# Fitting a helical minibinder to a YlxR domain

How does a small protein grip a surface crowded with arginine and lysine? These side chains are long, flexible and comfortable in water, so a binder has to repay the cost of holding them still and stripping that water away. This is the problem posed by our target, a YlxR domain-containing protein from the Terrabacteria group.

Target sequence: MAEQKRQRTCIVCRTTDTKNSLLRLVRNPEGEICFDPTGKMNGRGAYVCSVACLEKALSSKRLDSALRTTVSDEDRERIVQQLRASLSHEE

Starting 90-residue minibinder: NFFIEKIIDKLIKIFIKLANKLDKEFEYLKKKGIKSSKILKKLRKKIDKLIDKAAKAYLKANKKQKEIIFNIIDFLDGIEDEIIAILAQN

Predicted complex (target, then binder):
Amino acid sequence: MAEQKRQRTCIVCRTTDTKNSLLRLVRNPEGEICFDPTGKMNGRGAYVCSVACLEKALSSKRLDSALRTTVSDEDRERIVQQLRASLSHEE
Amino acid sequence: NFFIEKIIDKLIKIFIKLANKLDKEFEYLKKKGIKSSKILKKLRKKIDKLIDKAAKAYLKANKKQKEIIFNIIDFLDGIEDEIIAILAQN
């Protein structure tokens, strides 16, 4: 395959940075939408640069468009809970 | 199981070939300065279809094959991200 592309763009503010410096949301092959703290979950990714941009994405259709699917209220709640769990382990 | 692994191996080879073709199509458009929304949206749709097919194959793949499919989807995501950035400027 061609050279690996390591940069992604925030779907809210359009800042471009390395994949590892952005927060990743994923639509996995089963169709479930999750927060991906490791960056290694399989599926289509959507990236945001900060928690502030994540909140904007969750309150808009930008996430739906980026993942090519309808993002339900249940999906949005799951993402918030997964993010909170990730932050709690760091503290 | 063994038959499924052989089928997925063949699909992976096809996915890699198609991913490289789509990358070359996008690189050609960039080289020519073509930023047509119609053309880029068609290319984006081809990439979407390939990602969906790779994701379906992932569900039946063994561990080693899943790693390869991850890299294919990640590569395609990168191409699509660049296309979306260009479309946002239109």

All structures and binding effects described here come from computation, not from measurement. Each variant is compared with its parent, the best design up to that point. Residues belong to the binder unless identified as the target's.

## D48->W

D48, on helix 2, forms salt bridges with target R44 and R68. Can tryptophan take its place?

The swap is predicted to diminish binding greatly, and the variant cannot be placed reliably on the target. Aromatic rings can stack against arginine, but here that probably fails to repay the lost charge.

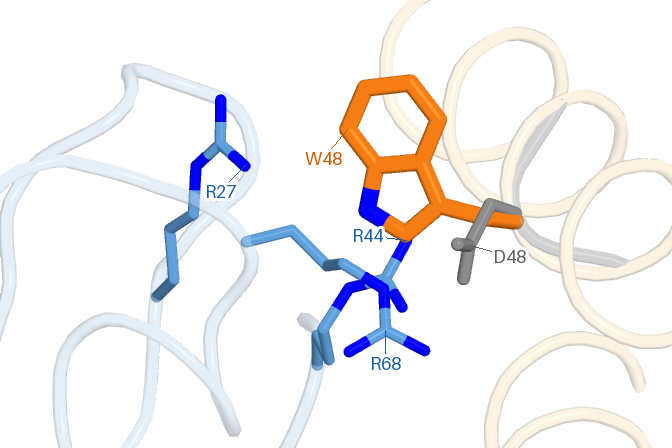
D48->W laid onto the parent's pose, with the old side chain gray, the new one orange and target R27, R44 and R68 blue. Throughout, dashed lines are the polar contacts of just the one model drawn; some don't hold up in repeat predictions, and the text doesn't count them.

## F75->Q

F75, on helix 3, rests against target A2. What happens when it becomes glutamine?

This variant scores below the parent, and its bound position is uncertain. A polar amide may be a poor substitute for the ring's nonpolar surface beside the target's N-terminus.

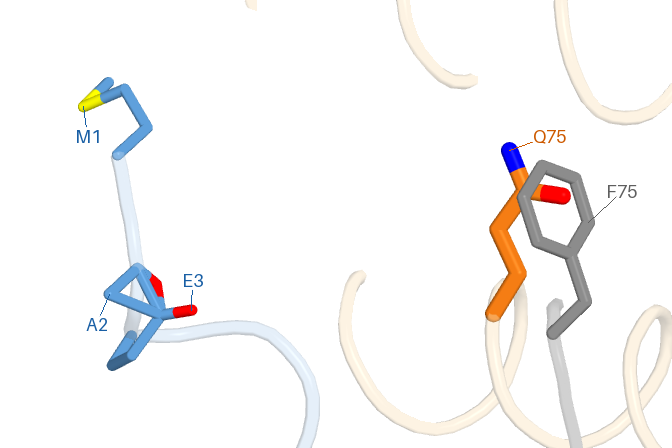
F75->Q beside target M1, A2 and E3.

## A85->K

A85, late in helix 3, only grazes target R14. How does a lysine fare so near an arginine?

It is predicted to boost binding, and the variant becomes the parent. K85 lies against target T9, and A55 gains a backbone hydrogen bond to target N42, although other contacts go, including the salt bridge from D23 to target K5. Lysine's long hydrocarbon stem probably supplies packing beyond alanine's reach.

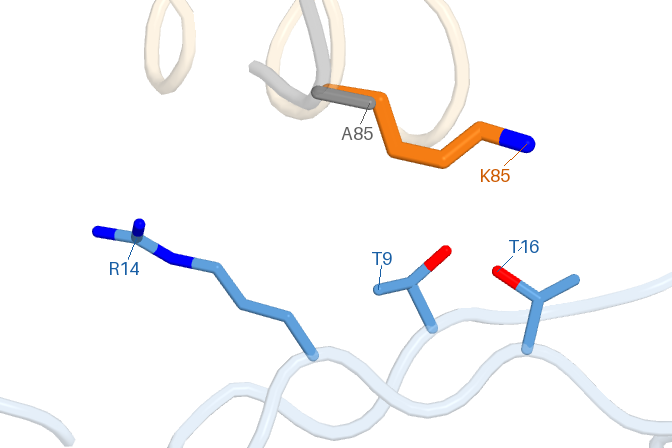
A85->K with target T9, R14 and T16.

## E80->D

E80, on helix 3, pairs with target R44 and R68. Does shortening this acid by one carbon matter?

The variant scores far above the parent and replaces it. D80 keeps only the bridge to target R44, but D77 now pairs with that arginine too, and D48 with target R27. The shorter acid seems to let the whole cluster of charges fit together better.

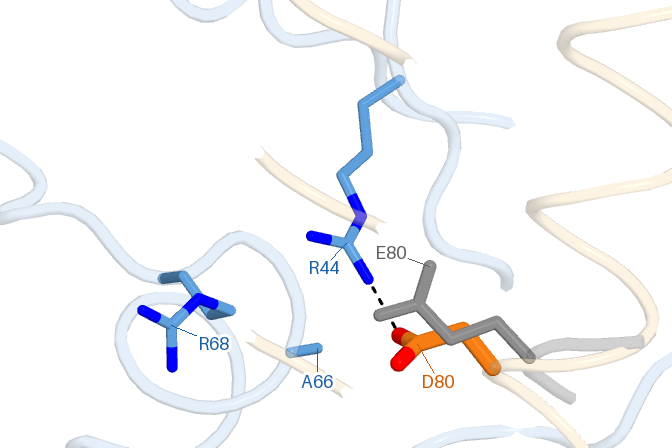
E80->D with target R44, A66 and R68.

## I68->N + G78->D

On helix 3, I68 has no lasting contact with the target, while G78 brushes target R8. What do asparagine and aspartate bring?

Together they are predicted to diminish binding sharply. D78 forms a salt bridge with target R8 and N68 stays unengaged, while D48 and D77 stop packing against target R44. The new pair may disturb the existing network, or losing isoleucine may loosen the binder's fold; the two effects cannot be separated.

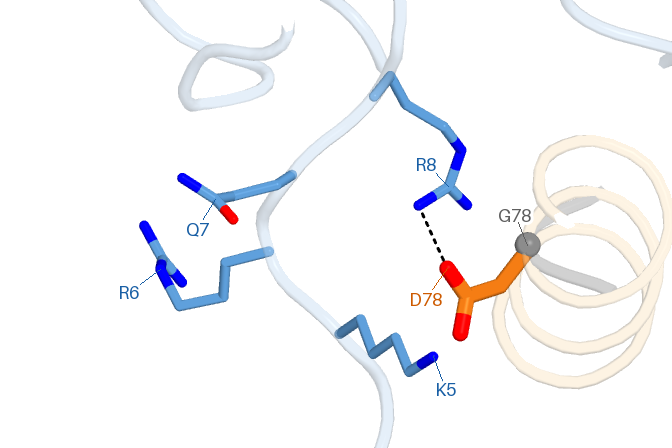
G78->D alongside target K5, R6, Q7 and R8.

## A55->L

A55, on helix 2, touches target P29 and makes a backbone hydrogen bond to target N42. What does a larger nonpolar side chain do here?

Leucine scores far below the parent. It still meets target P29, and Y58, L59 and F70 gain contacts, but binder R44 loses its hold on target S65, A66 and R68. The extra bulk plausibly shifts helix 2, with consequences several turns away.

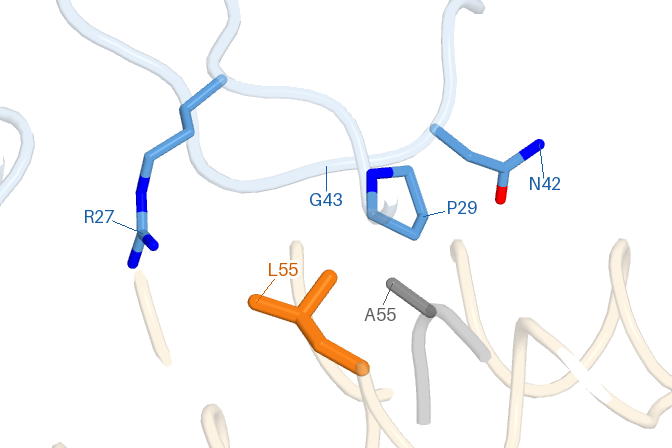
A55->L among target R27, P29, N42 and G43.

## L59->K

L59, on helix 2, leans on target P29, next to the acidic target E30. How does lysine compare?

Predicted binding is essentially unchanged, so the parent stays. K59 keeps the proline contact and pairs with target E30, while D52 loses its bridge to target R27. The gain and loss may cancel, and an exposed salt bridge is often worth little.

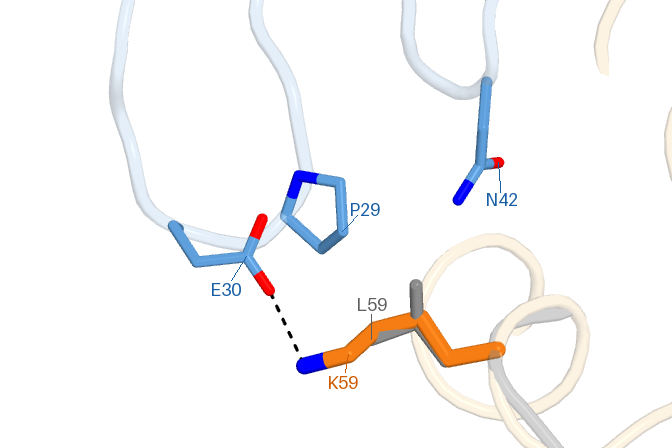
L59->K near target P29, E30 and N42.

## D48->L

In the current parent, D48 bridges target R27, R44 and R68. Can leucine, similar in shape but uncharged, do the job?

The variant scores far below the parent and has no dependable bound arrangement. Since both leucine and tryptophan fare badly, the likely requirement is a carboxylate among these arginines.

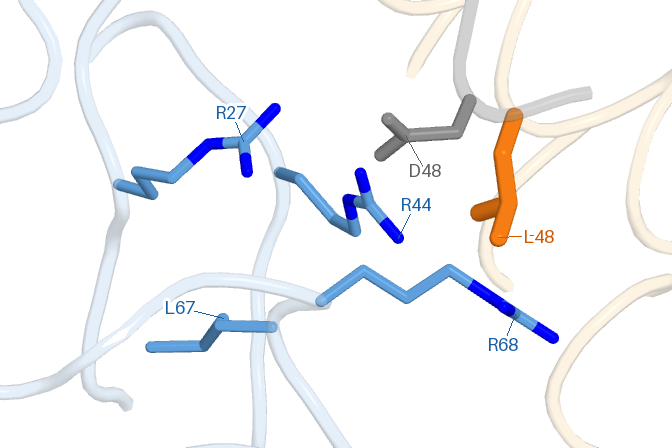
D48->L with target R27, R44, L67 and R68.

## E82->D + I84->W

On helix 3, E82 now lacks a steady partner, and I84 just reaches target R14. What follows from a shorter acid and a large ring?

The pair is predicted to diminish binding substantially. W84 settles against target T9 and R14 and D82 remains free, but binder R44 loses its hydrogen bonds to target S65 and A66. The ring may tilt the binder, though neither swap is tested alone.

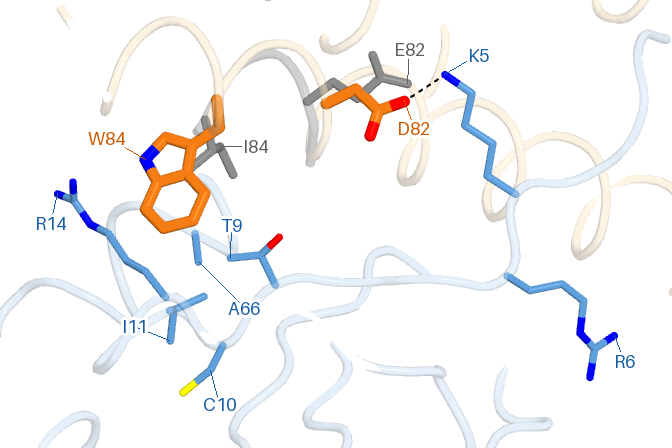
E82->D + I84->W with target residues including K5, R6, T9, R14 and A66.

## K45->Q + D77->Y

K45, on helix 2, lies along target R68. D77, on helix 3, pairs with target R44 and hydrogen-bonds to the backbone of target G45. Can neutral polar residues serve instead?

This variant falls far below the parent in score, with no trustworthy placement on the target. Tyrosine in the closely engaged aspartate's spot is the likelier cause, but the glutamine may contribute.

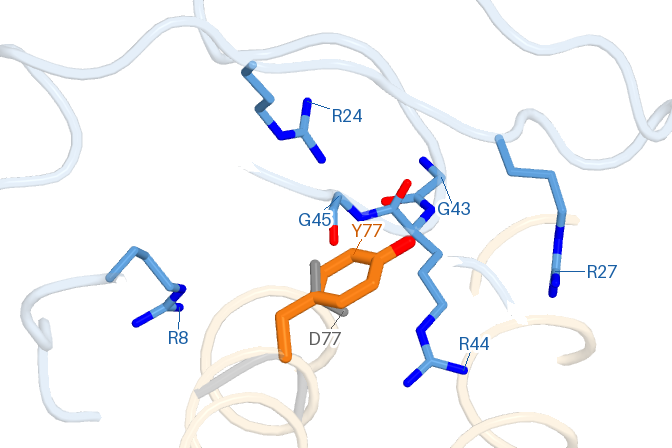
D77->Y laid onto the parent's pose, with target R8, R24, R27, G43, R44 and G45.

## R44->N + I51->E

Binder R44, on helix 2, hydrogen-bonds to the backbone of target S65 and A66, close to the like charges of target R44 and R68. I51 packs against target R44. What if we remove a positive charge and add a negative one?

The swaps are predicted to diminish binding greatly, and the binding geometry becomes unclear. A more complementary net charge apparently cannot stand in for specific hydrogen bonds and packing, though either swap could be responsible.

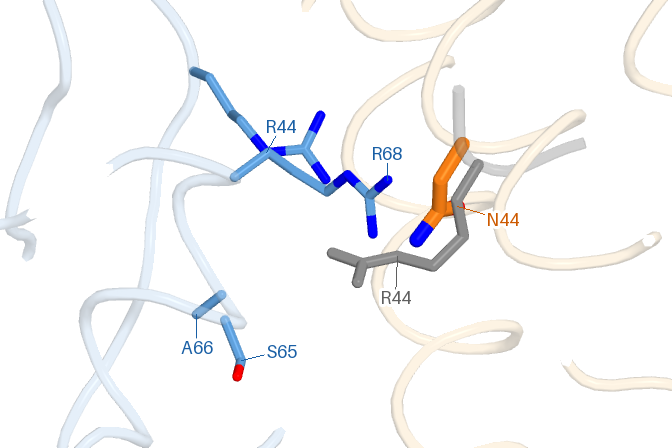
Binder R44->N facing target R44, S65, A66 and R68.

## A19->L + Y58->A

A19, on helix 1, skims target M1, and Y58, on helix 2, rests on target N42. What comes of enlarging one and trimming the other?

The result scores far below the parent. L19 finds no stable partner, A58 hardly reaches target N42, and the bridge from D52 to target R27 disappears. Losing the tyrosine may unseat helix 2, although leucine could also disturb the bundle.

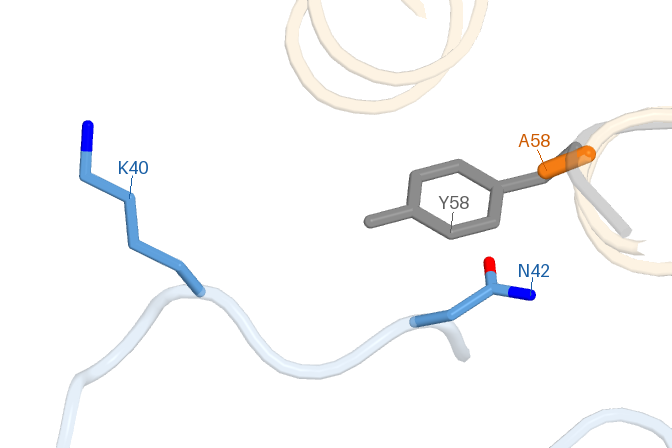
Y58->A beside target K40 and N42.

## R44->E

Binder R44 lies against target R68 despite their like charges, while bonding to the backbone of target S65 and A66. What does reversing its charge do?

The reversal is predicted to diminish binding markedly. E44 does pair with target R68, but K45 leaves that arginine, D48 loses its bridge to target R27, and A55 loses its hydrogen bond to target N42. An acid here may pull the neighboring network out of alignment.

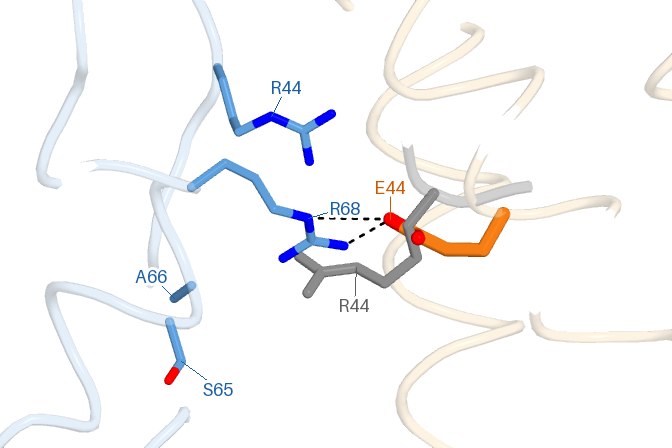
Binder R44->E with target R44, S65, A66 and R68.

## D77->S + D81->G

D77 holds target R44 and the backbone of target G45. One turn along, D81 touches target R8 and hydrogen-bonds to the side chain and backbone of target T9. Are smaller, neutral residues enough?

The variant scores far below the parent. S77 makes only glancing contacts, and G81 none that persist. Losing these polar anchors probably explains much of the result, and glycine may also weaken the helix.

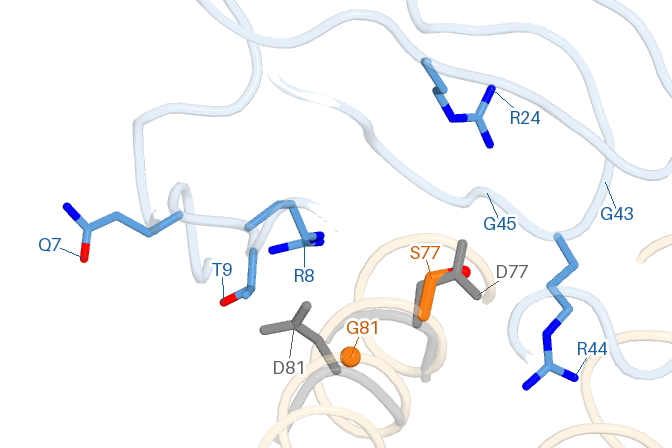
D77->S + D81->G with target residues including R8, T9, R24, R44 and G45.

## Y58->E

Y58 sets its ring against target N42. How does glutamate do beside that amide?

It is predicted to diminish binding. E58 keeps the contact and adds a hydrogen bond to target N42, so the contacts alone do not explain the outcome. Perhaps partly burying a charge costs more than the bond returns.

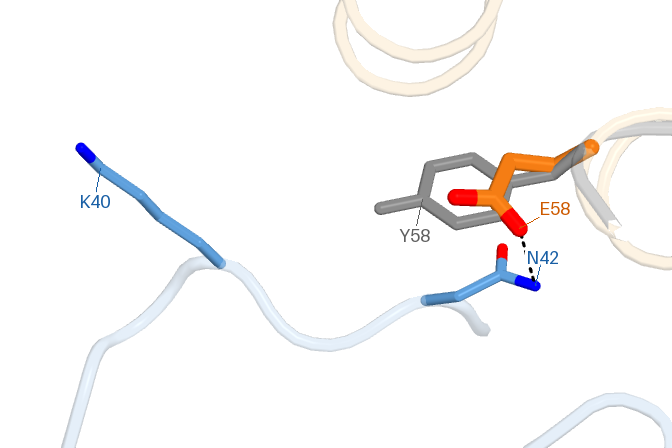
Y58->E next to target K40 and N42.

## N71->D

N71, on helix 3, has no consistent contact with the target. Does a negative charge here make a difference?

The variant scores about level with the parent and is not carried forward. D71 makes a backbone hydrogen bond with target Q4, which probably adds little in this terminal segment.

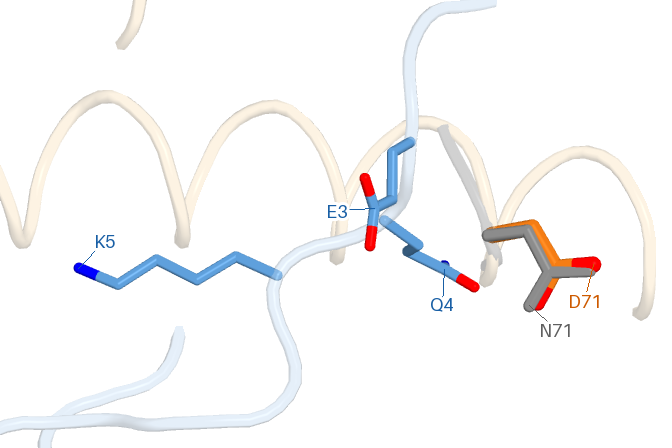
N71->D near target E3, Q4 and K5.

## I72->R + D81->S

I72, on helix 3, makes no sustained target contact, whereas D81 touches target R8 and hydrogen-bonds to target T9. What happens with arginine at the first position and serine at the second?

The combination is predicted to boost binding and becomes the parent. R72 pairs with target E3, and S81 retains the contacts with target R8 and the backbone of target T9. D23 and E27 gain bridges to target R6, while D77 lets go of target R44. Better engagement of the target's N-terminal segment may be the reason, but neither swap can be credited alone.

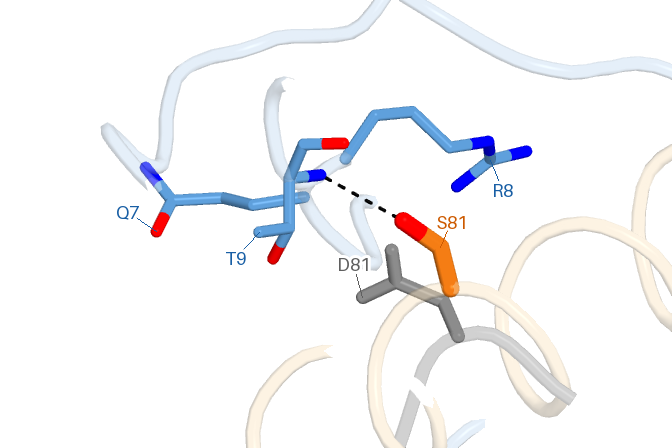
D81->S with target Q7, R8 and T9.

## R44->G

Binder R44 still lies on target R68 and bonds to the backbone of target S65 and A66. What if its side chain goes altogether?

Predicted binding stays about the same, and the parent is kept. G44 scarcely meets target R68, and D48 loses its bridge to that residue. Relief from like-charge repulsion may offset the lost contacts. In this parent at least, the arginine appears dispensable, so the earlier losses at this position may owe more to what was introduced.

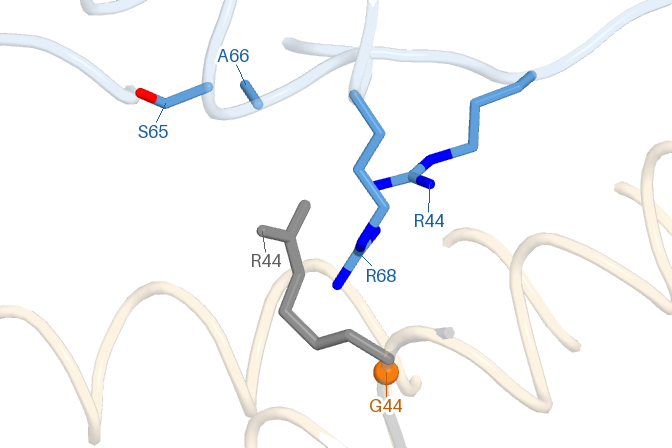
Binder R44->G opposite target R44, S65, A66 and R68.

## I72->R + E80->D + D81->S + A85->K

The best design of the series carries these four swaps. It scores far above the start, and its interface is predicted with confidence.

Final sequence: NFFIEKIIDKLIKIFIKLANKLDKEFEYLKKKGIKSSKILKKLRKKIDKLIDKAAKAYLKANKKQKEIIFNRIDFLDGIDSEIIKILAQN

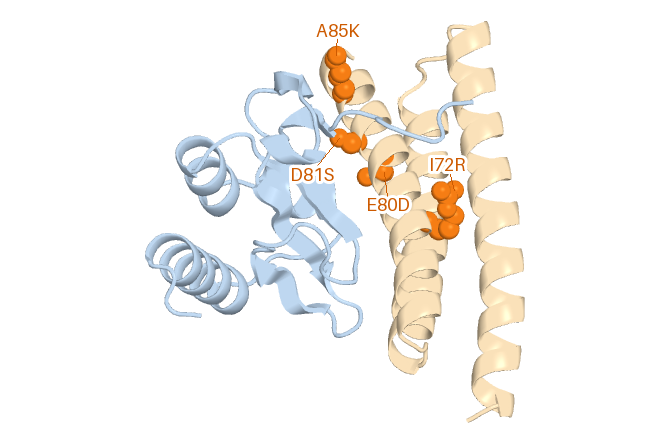
The whole final complex, with the target pale blue, the binder pale orange and the side chains that differ from the start as orange spheres.

So what does this target want from a binder? The predictions favor precisely placed acids facing its arginines. D48 sits among target R27, R44 and R68, and aspartate is strongly preferred to glutamate at position 80. D77 engages target R24 and the backbone of target G45. D52 and D74 extend the network, though neither is varied here.

Around this center, the predictions favor a small residue at 55, beside target P29, and aromatic rings at 58 and 75, against target N42 and E3 respectively. Lysine suits position 85, where it reaches target T9 and T16. Arginine at 72, facing target E3, is favored together with serine at 81, which preserves a hydrogen bond to the backbone of target T9. Positions 59 and 71 tolerate the charges tried, and binder position 44 accepts arginine or glycine.

The predictions argue against nonpolar residues at 48, leucine at 55 and glutamate at binder positions 44 or 58. Both variants that replace D77 also fare badly, although each carries a second swap. Above all, they discourage adding acids simply because the target is basic: a new salt bridge has to be weighed against the contacts it displaces.